Our target is a poly A polymerase head domain-containing protein from Elizabethkingia, possibly just one domain of it.

Here is its sequence: MEPKQDKLFQDLEIFDNPLLNEYCDHIYNSLADNFGNTSGIILGGSVARVLDGLTGYEPKDVDFIIKDQYVYRFFQANVRILFPEFSIVEDNMRIIIFTGIVAIELWKGGTIYATQEKLYKNKLSYIV

We start from this antibody Fv: VH: QVQLQESGPGLVAPSQSLSITCTVSGFSLTSYSVNWVRQPPGKGLEWLGMIRRKGTTAYNSALKSRLSISKDNSKSQVFLKMNSLHTDDTARYYCARNYLLFSLYWGQGTTLTVSS VL: DIVLTQSPASLSASVGETVTITCRASGNIFEVLAWYQQKQGKSPQLLVYYADDLADGVPSRFSGSGSGTQYSLKINSLQPEDFGSYYCQHGNLLIATFGGGTKLEIK

Folding the sequences together gives this model.
């Protein structure tokens, strides 16, 4: 029996482009499948500020903050397996996935200033 | 308290098929992946494959044509099936709960002897 | 696929000595590496995960280190219960692989 995938971003239609919602769900599902939960990652940056009503401008990228160093190392080892079709680069602070739509960025914890965790529609955690 | 326990036939003839059951307690198979590992007598550990919480699998590429891993979440059981057994498949077979890509809790293992 | 090469394959040492076991990966594994101890007739036990973090209940005389392709397990002041086999392990979403093992014997 094929497993059901969670469709958190797809069901909430966080982005107008459905492929971007699918890519974000792929990230979350990889954590859920291997860690049993998604507590080690949170949506931040300009997307989070849009969800919070702090700005109306369209984000240039999607920023996730990785709250657990082991989750960050997991992505270091696996992001090219998860997204074999995309260019992926890493610097000292983040992993950048070039999706052809916008970049998805996975940031080490403590590298983005945000302190208030909130829930979008009681389902998606974000931080501003 | 997390526990895993393997059970299997013990002795099987070559060319036959094997089914080993891993019964788990103290955690849900819907929340954690399970690895299968074997160890021939006097030799090292060999990873066989895993089943993830949502039922997807991954296999050791050298063995995947003969392996099948499945589970029954409601019975807390994971199943390892292996076809076309050889004497080289004689080993102790373990199941282990995955944590952060590693195996944290192990069963005691069950010995399979493949002999004519 | 990543291949892990452990050295030495076997090692004799006395109680109280300090020993180091190495694990070399065929490519960068980003510190996604564990060490296991296996005593004779027993199941493996996780000692170290993510190269340098001790699993719960593991004595502080064990330490892991390394980055990139080179990793080590150090055991300070060997105790009688430390003799057995040691394995390194790397994994990703598709595969896991073990090193060939190191048998640590009492001299």
């Amino acid at each position: 029996m094929e497993p059901k995938q969670d469709k958190l971003f797809q069901d909430l239609e966080i982005f107008d482009n459905p492929l971007l919602n699918e890519y974000c769900d792929h990230i979350y599902n990889s954590l859920a499948d291997n860690f049993g939960n998604t507590s080690g990652i949170i949506l931040g940056g300009s997307v989070a500020r849009v969800l919070d009503g702090l700005t109306g401008y369209e984000p240039k990228d999607v920023d996730f903050i990785i709250k657990d160093q082991y989750v960050y190392r997991f992505f270091q080892a696996n992001v090219r397996i998860l997204f074999p079709e995309f260019s992926i680069v890493e610097d000292n602070m983040r992993i950048i996935i070039f999706t052809g739509i916008v970049a998805i960025e996975l940031w080490k914890g403590g590298t983005i200033y945000a302190t208030q965790e909130k829930l979008y529609k009681n389902k998606l955690s974000y931080i501003v | 308290q997390v526990q895993l326990q393997e059970s299997g036939p013990g002795l099987v003839a070559p060319s036959q098929s094997l089914s080993i059951t891993c019964t788990v307690s103290g955690f849900s198979l819907t929340s954690y992946s399970v690895n299968w590992v074997r160890q021939p007598p006097g030799k090292g550990l060999e990873w066989l494959g895993m089943i993830r919480r949502k039922g997807t699998t991954a296999y050791n590429s050298a063995l995947k044509s003969r392996l099948s891993i499945s589970k029954d979440n409601s019975k807390s059981q994971v199943f390892l099936k292996m076809n076309s057994l050889h004497t080289d498949d004689t080993a102790r077979y373990y199941c282990a709960r995955n944590y952060l890509l590693f195996s944290l809790y192990w069963g005691q293992g069950t010995t399979l002897t493949v002999s004519s | 696929d990543i291949v892990l090469t452990q050295s030495p394959a076997s090692l004799s040492a006395s109680v109280g000595e300090t020993v180091t076991i190495t694990c070399r990966a065929s490519g960068n594994i980003f510190e996604v590496l564990a060490w296991y101890q296996q005593k004779q007739g027993k199941s493996p036990q996780l000692l170290v995960y993510y190269a340098d973090d001790l699993a719960d209940g593991v004595p502080s005389r064990f330490s892991g280190s390394g980055s990139g392709t080179q990793y080590s397990l150090k055991i300070n002041s060997l105790q009688p219960e430390d003799f057995g086999s040691y394995y390194c392990q790397h994994g990703n979403l598709l595969i896991a692989t073990f090193g060939g093992g190191t048998k640590l014997e009492i001299k």

The site has two parts. The light chain (LC) lies along a helical stretch from Y70 to L82, while the heavy chain (HC) mainly covers P3 to D6 and A32 to F35. Binder residues carry HC or LC and are numbered sequentially along each chain; all others are the target's. Every structure and outcome here comes from computation rather than experiment. We compare each variant with the best design so far, the reference.

## Variant 1: LC 50

We begin with Y to I at LC position 50, where the tyrosine rests against Y70 and R73 and makes a backbone hydrogen bond to R73. Where this change is made, predicted affinity slips. No reliable pose emerges, so we can only suspect that a flat ring suits this surface better than a branched chain. The tyrosine stays.

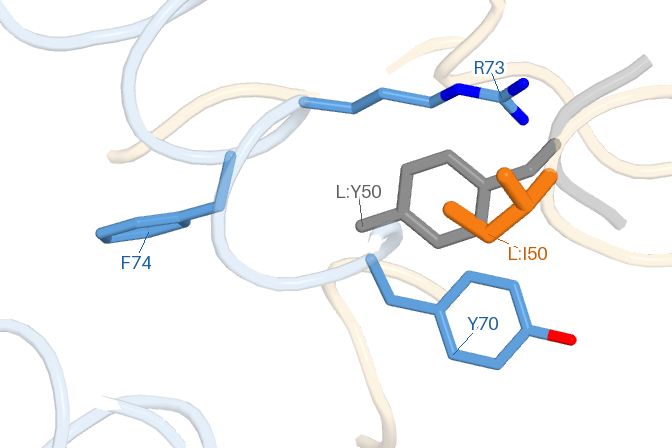
Y to I at LC position 50 near Y70 and R73, with the old side chain gray, the new one orange and target residues blue. Only one of the repeated predictions is pictured each time, with dashes for its possible hydrogen bonds; the text follows the consensus of the predictions, so the two can differ.

## Variant 2: LC 93

Next is L to I at LC position 93, in CDR-L3. The leucine touches F74, N78 and L82, with a backbone hydrogen bond to N78. The change improves modelled binding, and we keep it. Isoleucine holds all those contacts and adds I81, so branching nearer the backbone probably fits this largely hydrophobic patch better.

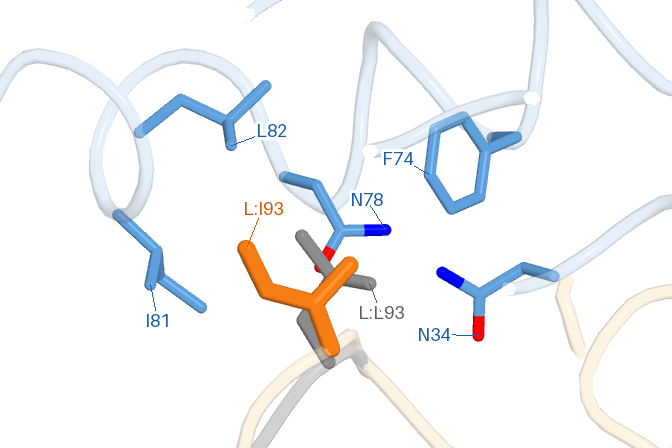
L to I at LC position 93, with F74, N78, I81 and L82.

## Variant 3: HC 54, HC 100, LC 32

Three changes come together: K to R at HC position 54, L to S at HC position 100, and V to N at LC position 32. The lysine forms a salt bridge with D6, the leucine touches F35 and bonds backbone to backbone with N34, and the valine meets R73. Grafting these onto the reference improves its predicted grip, and all three carry forward.

Arginine's broad, charged tip bridges both D6 and D33 and hydrogen-bonds to N29, a plausible source of the gain, though nothing here isolates it. The serine makes no lasting contact, and the asparagine only grazes R73 and A77. Nearby, HC L101 picks up F35 and HC F102 picks up F74.

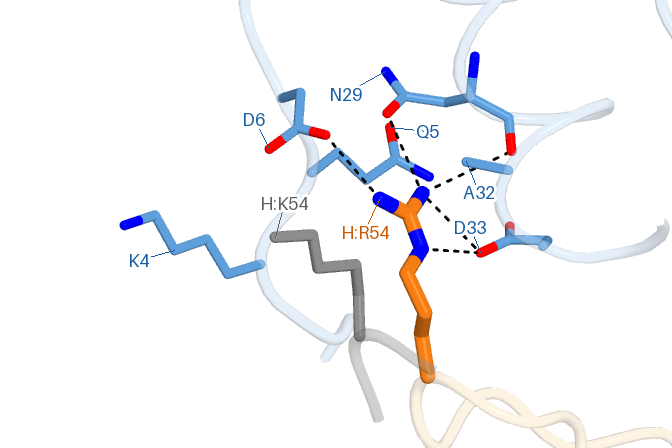
K to R at HC position 54, with D6, N29 and D33.

## Variant 4: HC 54, HC 56, LC 32

Now take R to Y at HC position 54, T to R at HC position 56, and N to P at LC position 32. The old residues respectively bridge the two aspartates, touch P3, and brush R73 and A77. Given these changes, computed binding drops sharply, and the reference stands. Without a trustworthy pose, lost salt bridges and a proline-strained loop are only guesses.

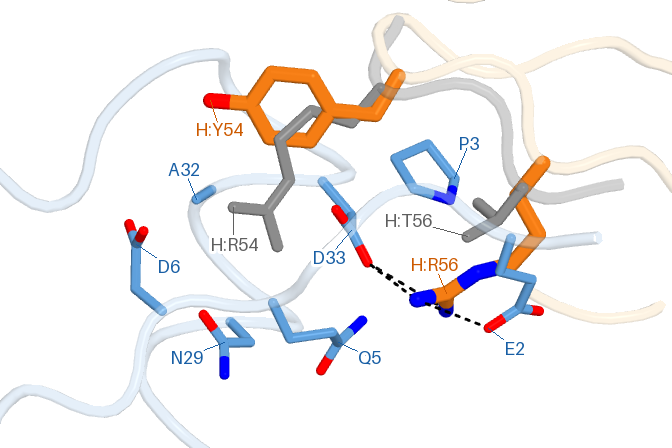
R to Y at HC position 54 and T to R at HC position 56, near P3, D6 and D33.

## Variant 5: LC 53, LC 92, LC 94

Here we have D to E at LC position 53, N to T at LC position 92, and L to V at LC position 94. The aspartate hydrogen-bonds to Y70, and the other two lean on I81. Where these changes are made, predicted affinity climbs, giving a new reference. All three keep their partners, and LC N32 gains a hydrogen bond to the R73 backbone. The fit may be snugger, but no single change can take the credit.

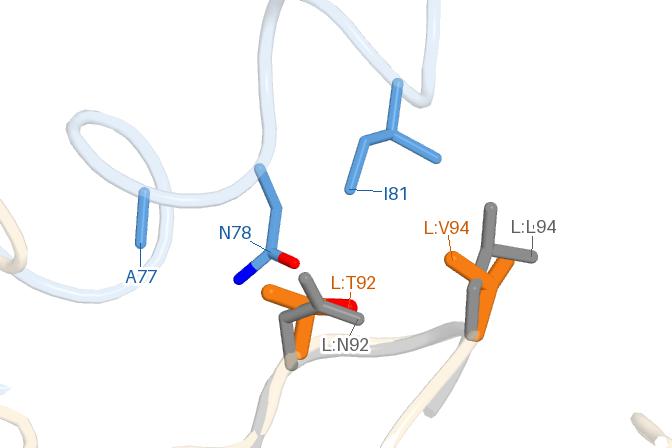
N to T at LC position 92 and L to V at LC position 94, near I81.

## Variant 6: HC 53, HC 56, LC 31

Consider R to T at HC position 53, T to I at HC position 56, and E to F at LC position 31. The arginine bonds to the D33 and N34 backbone and lies against D33, F35 and G36; HC T56 touches P3, and the glutamate skims R73. The set weakens modelled binding and is dropped.

HC T53 bonds to A32 and D33 but misses F35 and G36, the isoleucine adds D33, and the phenylalanine finds no stable partner. HC L101 also loses N34 and F35, so thinner coverage there may be the cost.

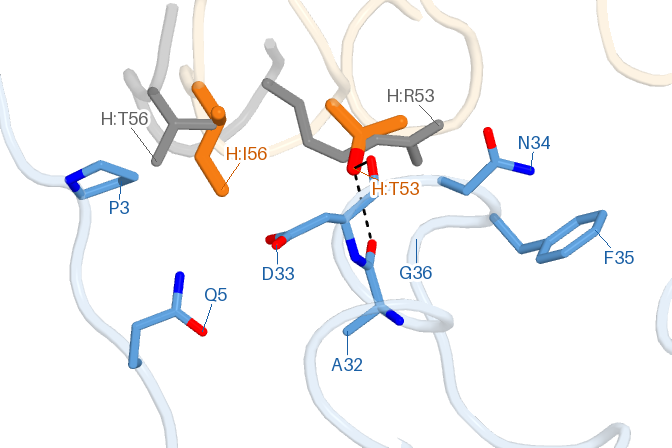
R to T at HC position 53 and T to I at HC position 56, with P3, D33 and F35.

## Variant 7: HC 102

F to T at HC position 102 replaces a CDR-H3 ring that sits against F74. Grafting it onto the reference loosens the predicted grip, so phenylalanine stays. Threonine makes no consistent contact, probably leaving F74 less covered.

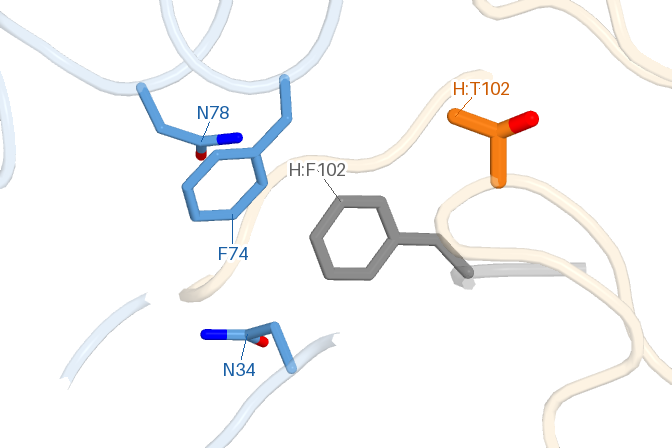
F to T at HC position 102, near F74.

## Variant 8: LC 92

T to S at LC position 92 takes a methyl group from a residue touching I81. Given this change, computed binding drops, and we keep threonine. Serine only brushes N78 and I81, which suggests it is too small to pack here.

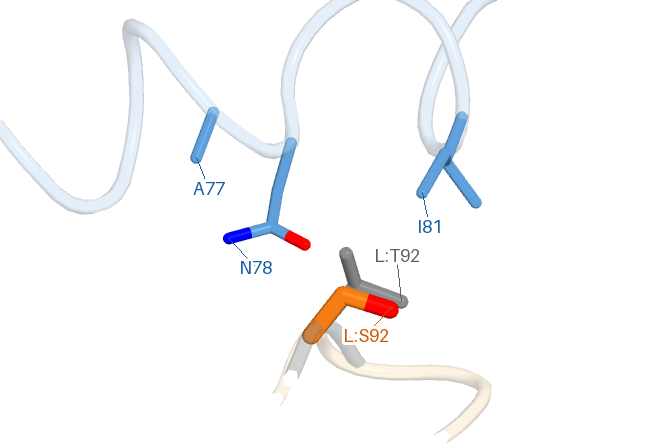
T to S at LC position 92, with N78 and I81.

## Variant 9: HC 54, LC 30, LC 32

Next come R to N at HC position 54, F to Y at LC position 30, and N to Y at LC position 32. The arginine currently bonds to K4, N29 and D33, the phenylalanine covers Q76 and A77, and LC N32 bonds to the R73 backbone. Where these changes are made, predicted affinity falls steeply, and none is kept.

HC N54 offers just a hydrogen bond to D33. LC Y30 keeps the same partners, while LC Y32 makes new contacts along the helix. Losing the salt bridge may outweigh those, though the effects cannot be separated.

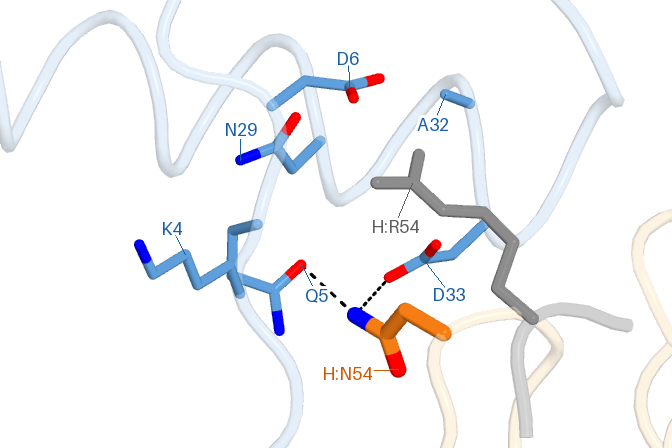
R to N at HC position 54, with K4, N29 and D33.

## Variant 10: HC 101, LC 50, LC 93

This variant combines L to S at HC position 101, Y to F at LC position 50, and I to Q at LC position 93. The leucine touches N34, F35 and F74, the tyrosine Y70, and the isoleucine the patch around I81. Together they greatly weaken modelled binding and are discarded. There is no dependable pose, but putting two polar residues against hydrophobic surface is a likely cause.

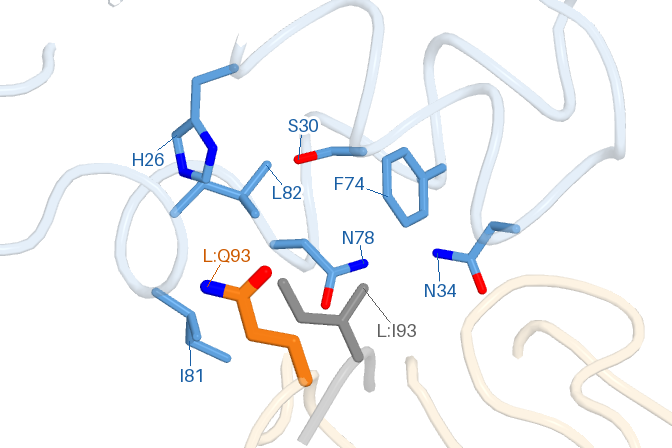
I to Q at LC position 93, with F74, I81 and L82.

## Variant 11: HC 102, LC 50, LC 92

Now we try F to L at HC position 102, Y to A at LC position 50, and T to S at LC position 92, whose partners are F74, Y70 and I81 respectively. Grafting these onto the reference loosens its predicted grip badly, so we leave them behind. The pose shifts: leucine and alanine hold nothing steadily, and serine ends up at Y70. Trimming three supports at once may let the binder slide.

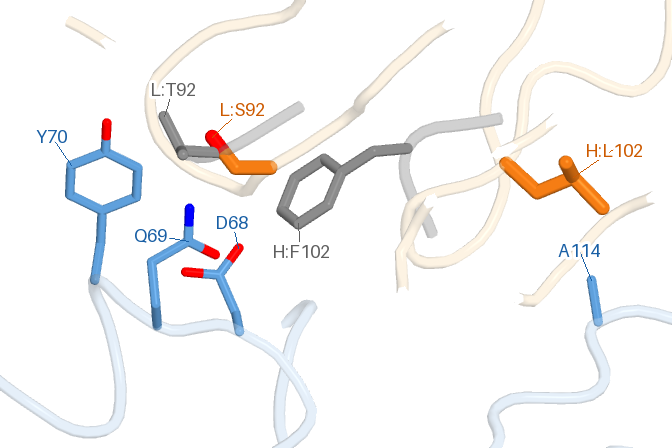
F to L at HC position 102 and T to S at LC position 92 near Q69 and Y70, with the old binder laid onto the new pose.

## Variant 12: HC 101

L to F at HC position 101 replaces the leucine touching N34, F35 and F74. Given this change, computed binding rises, and it joins the reference. The ring contacts F35 and F74, plausibly a better match for two aromatic neighbours. HC F102 loses F74 and HC R53 loses N34 and F35, so the new ring may take over part of their work.

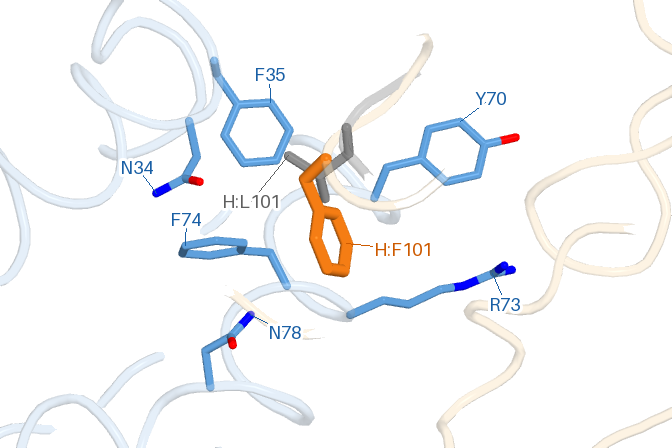
L to F at HC position 101, with F35 and F74.

## Variant 13: HC 100

S to L at HC position 100 restores the starting residue in place of a serine with no lasting contact. Where this change is made, predicted affinity plunges, so serine stays. Leucine reaches N34 and F35, but HC F101 loses F35, and LC E31 and LC N32 stop packing against R73. It seems to crowd out a more useful neighbour.

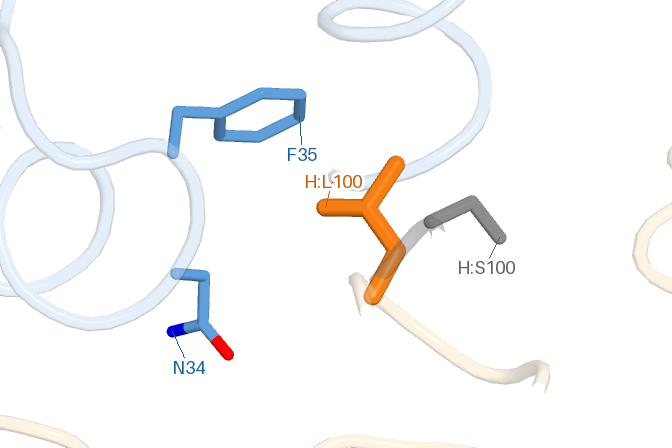
S to L at HC position 100, with N34 and F35.

## Variant 14: HC 52

R to Y at HC position 52 replaces a CDR-H2 residue with no regular target partner. The change has essentially no effect on modelled binding, and the reference holds. Tyrosine merely grazes N34, so neither side chain appears to contribute much.

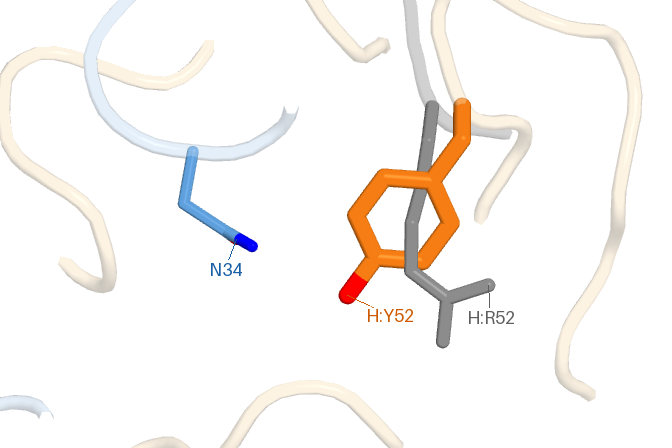
R to Y at HC position 52, near N34.

## Variant 15: HC 52, HC 100, LC 30

Here R to Y at HC position 52 and S to L at HC position 100 join F to Y at LC position 30. Of the old residues, only the phenylalanine has steady partners, Q76 and A77. Grafting the set onto the reference severely loosens its predicted grip, and it is not kept. HC Y52 skims D33 and N34, and LC Y30 keeps both partners. The leucine again takes F35 from HC F101 and, given variant 13, is the likeliest cause.

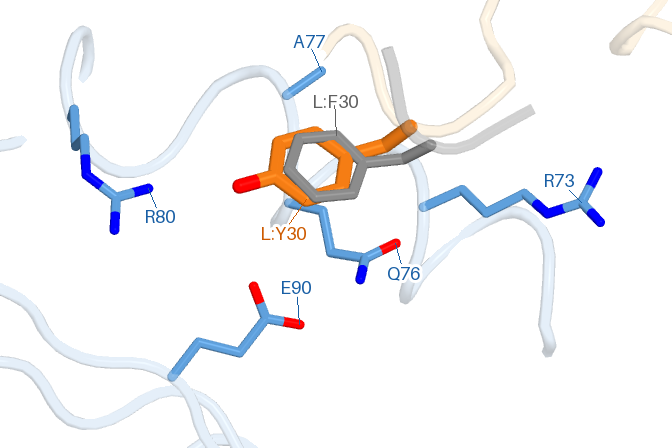
F to Y at LC position 30, with Q76 and A77.

## What the target wants

The best design is variant 12, which also carries the changes from variants 2, 3 and 5. It is predicted to bind far better than the start, with moderate confidence in its interface.

Here is its sequence: VH: QVQLQESGPGLVAPSQSLSITCTVSGFSLTSYSVNWVRQPPGKGLEWLGMIRRRGTTAYNSALKSRLSISKDNSKSQVFLKMNSLHTDDTARYYCARNYSFFSLYWGQGTTLTVSS VL: DIVLTQSPASLSASVGETVTITCRASGNIFENLAWYQQKQGKSPQLLVYYADELADGVPSRFSGSGSGTQYSLKINSLQPEDFGSYYCQHGTIVIATFGGGTKLEIK

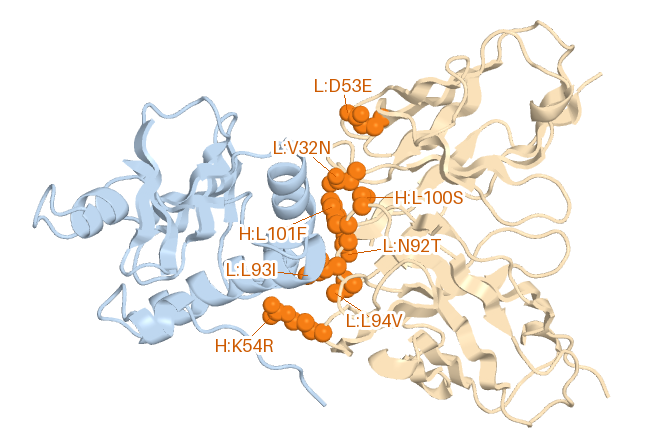
The whole final complex, with the target pale blue, the binder pale orange and side chains that differ from the start as orange spheres.

At the centre, the predictions favor an aromatic ring at HC 101 against F35 and F74, with a small residue at HC 100 to give it room and phenylalanine retained at HC 102. Along the helix, they favor tyrosine at LC 50 against Y70, isoleucine at LC 93 in the hydrophobic patch, and threonine over serine at LC 92 beside I81. Near the acidic D6 and D33, they favor arginines at HC 53 and HC 54, though that evidence comes only from combined changes, as it does for LC N32, LC E53 and LC V94.

They argue against leucine at HC 100 beside the ring, against removing those positive charges, and against small or polar replacements for the hydrophobic anchors. Above all, they favor weighing each new contact against what its neighbours lose.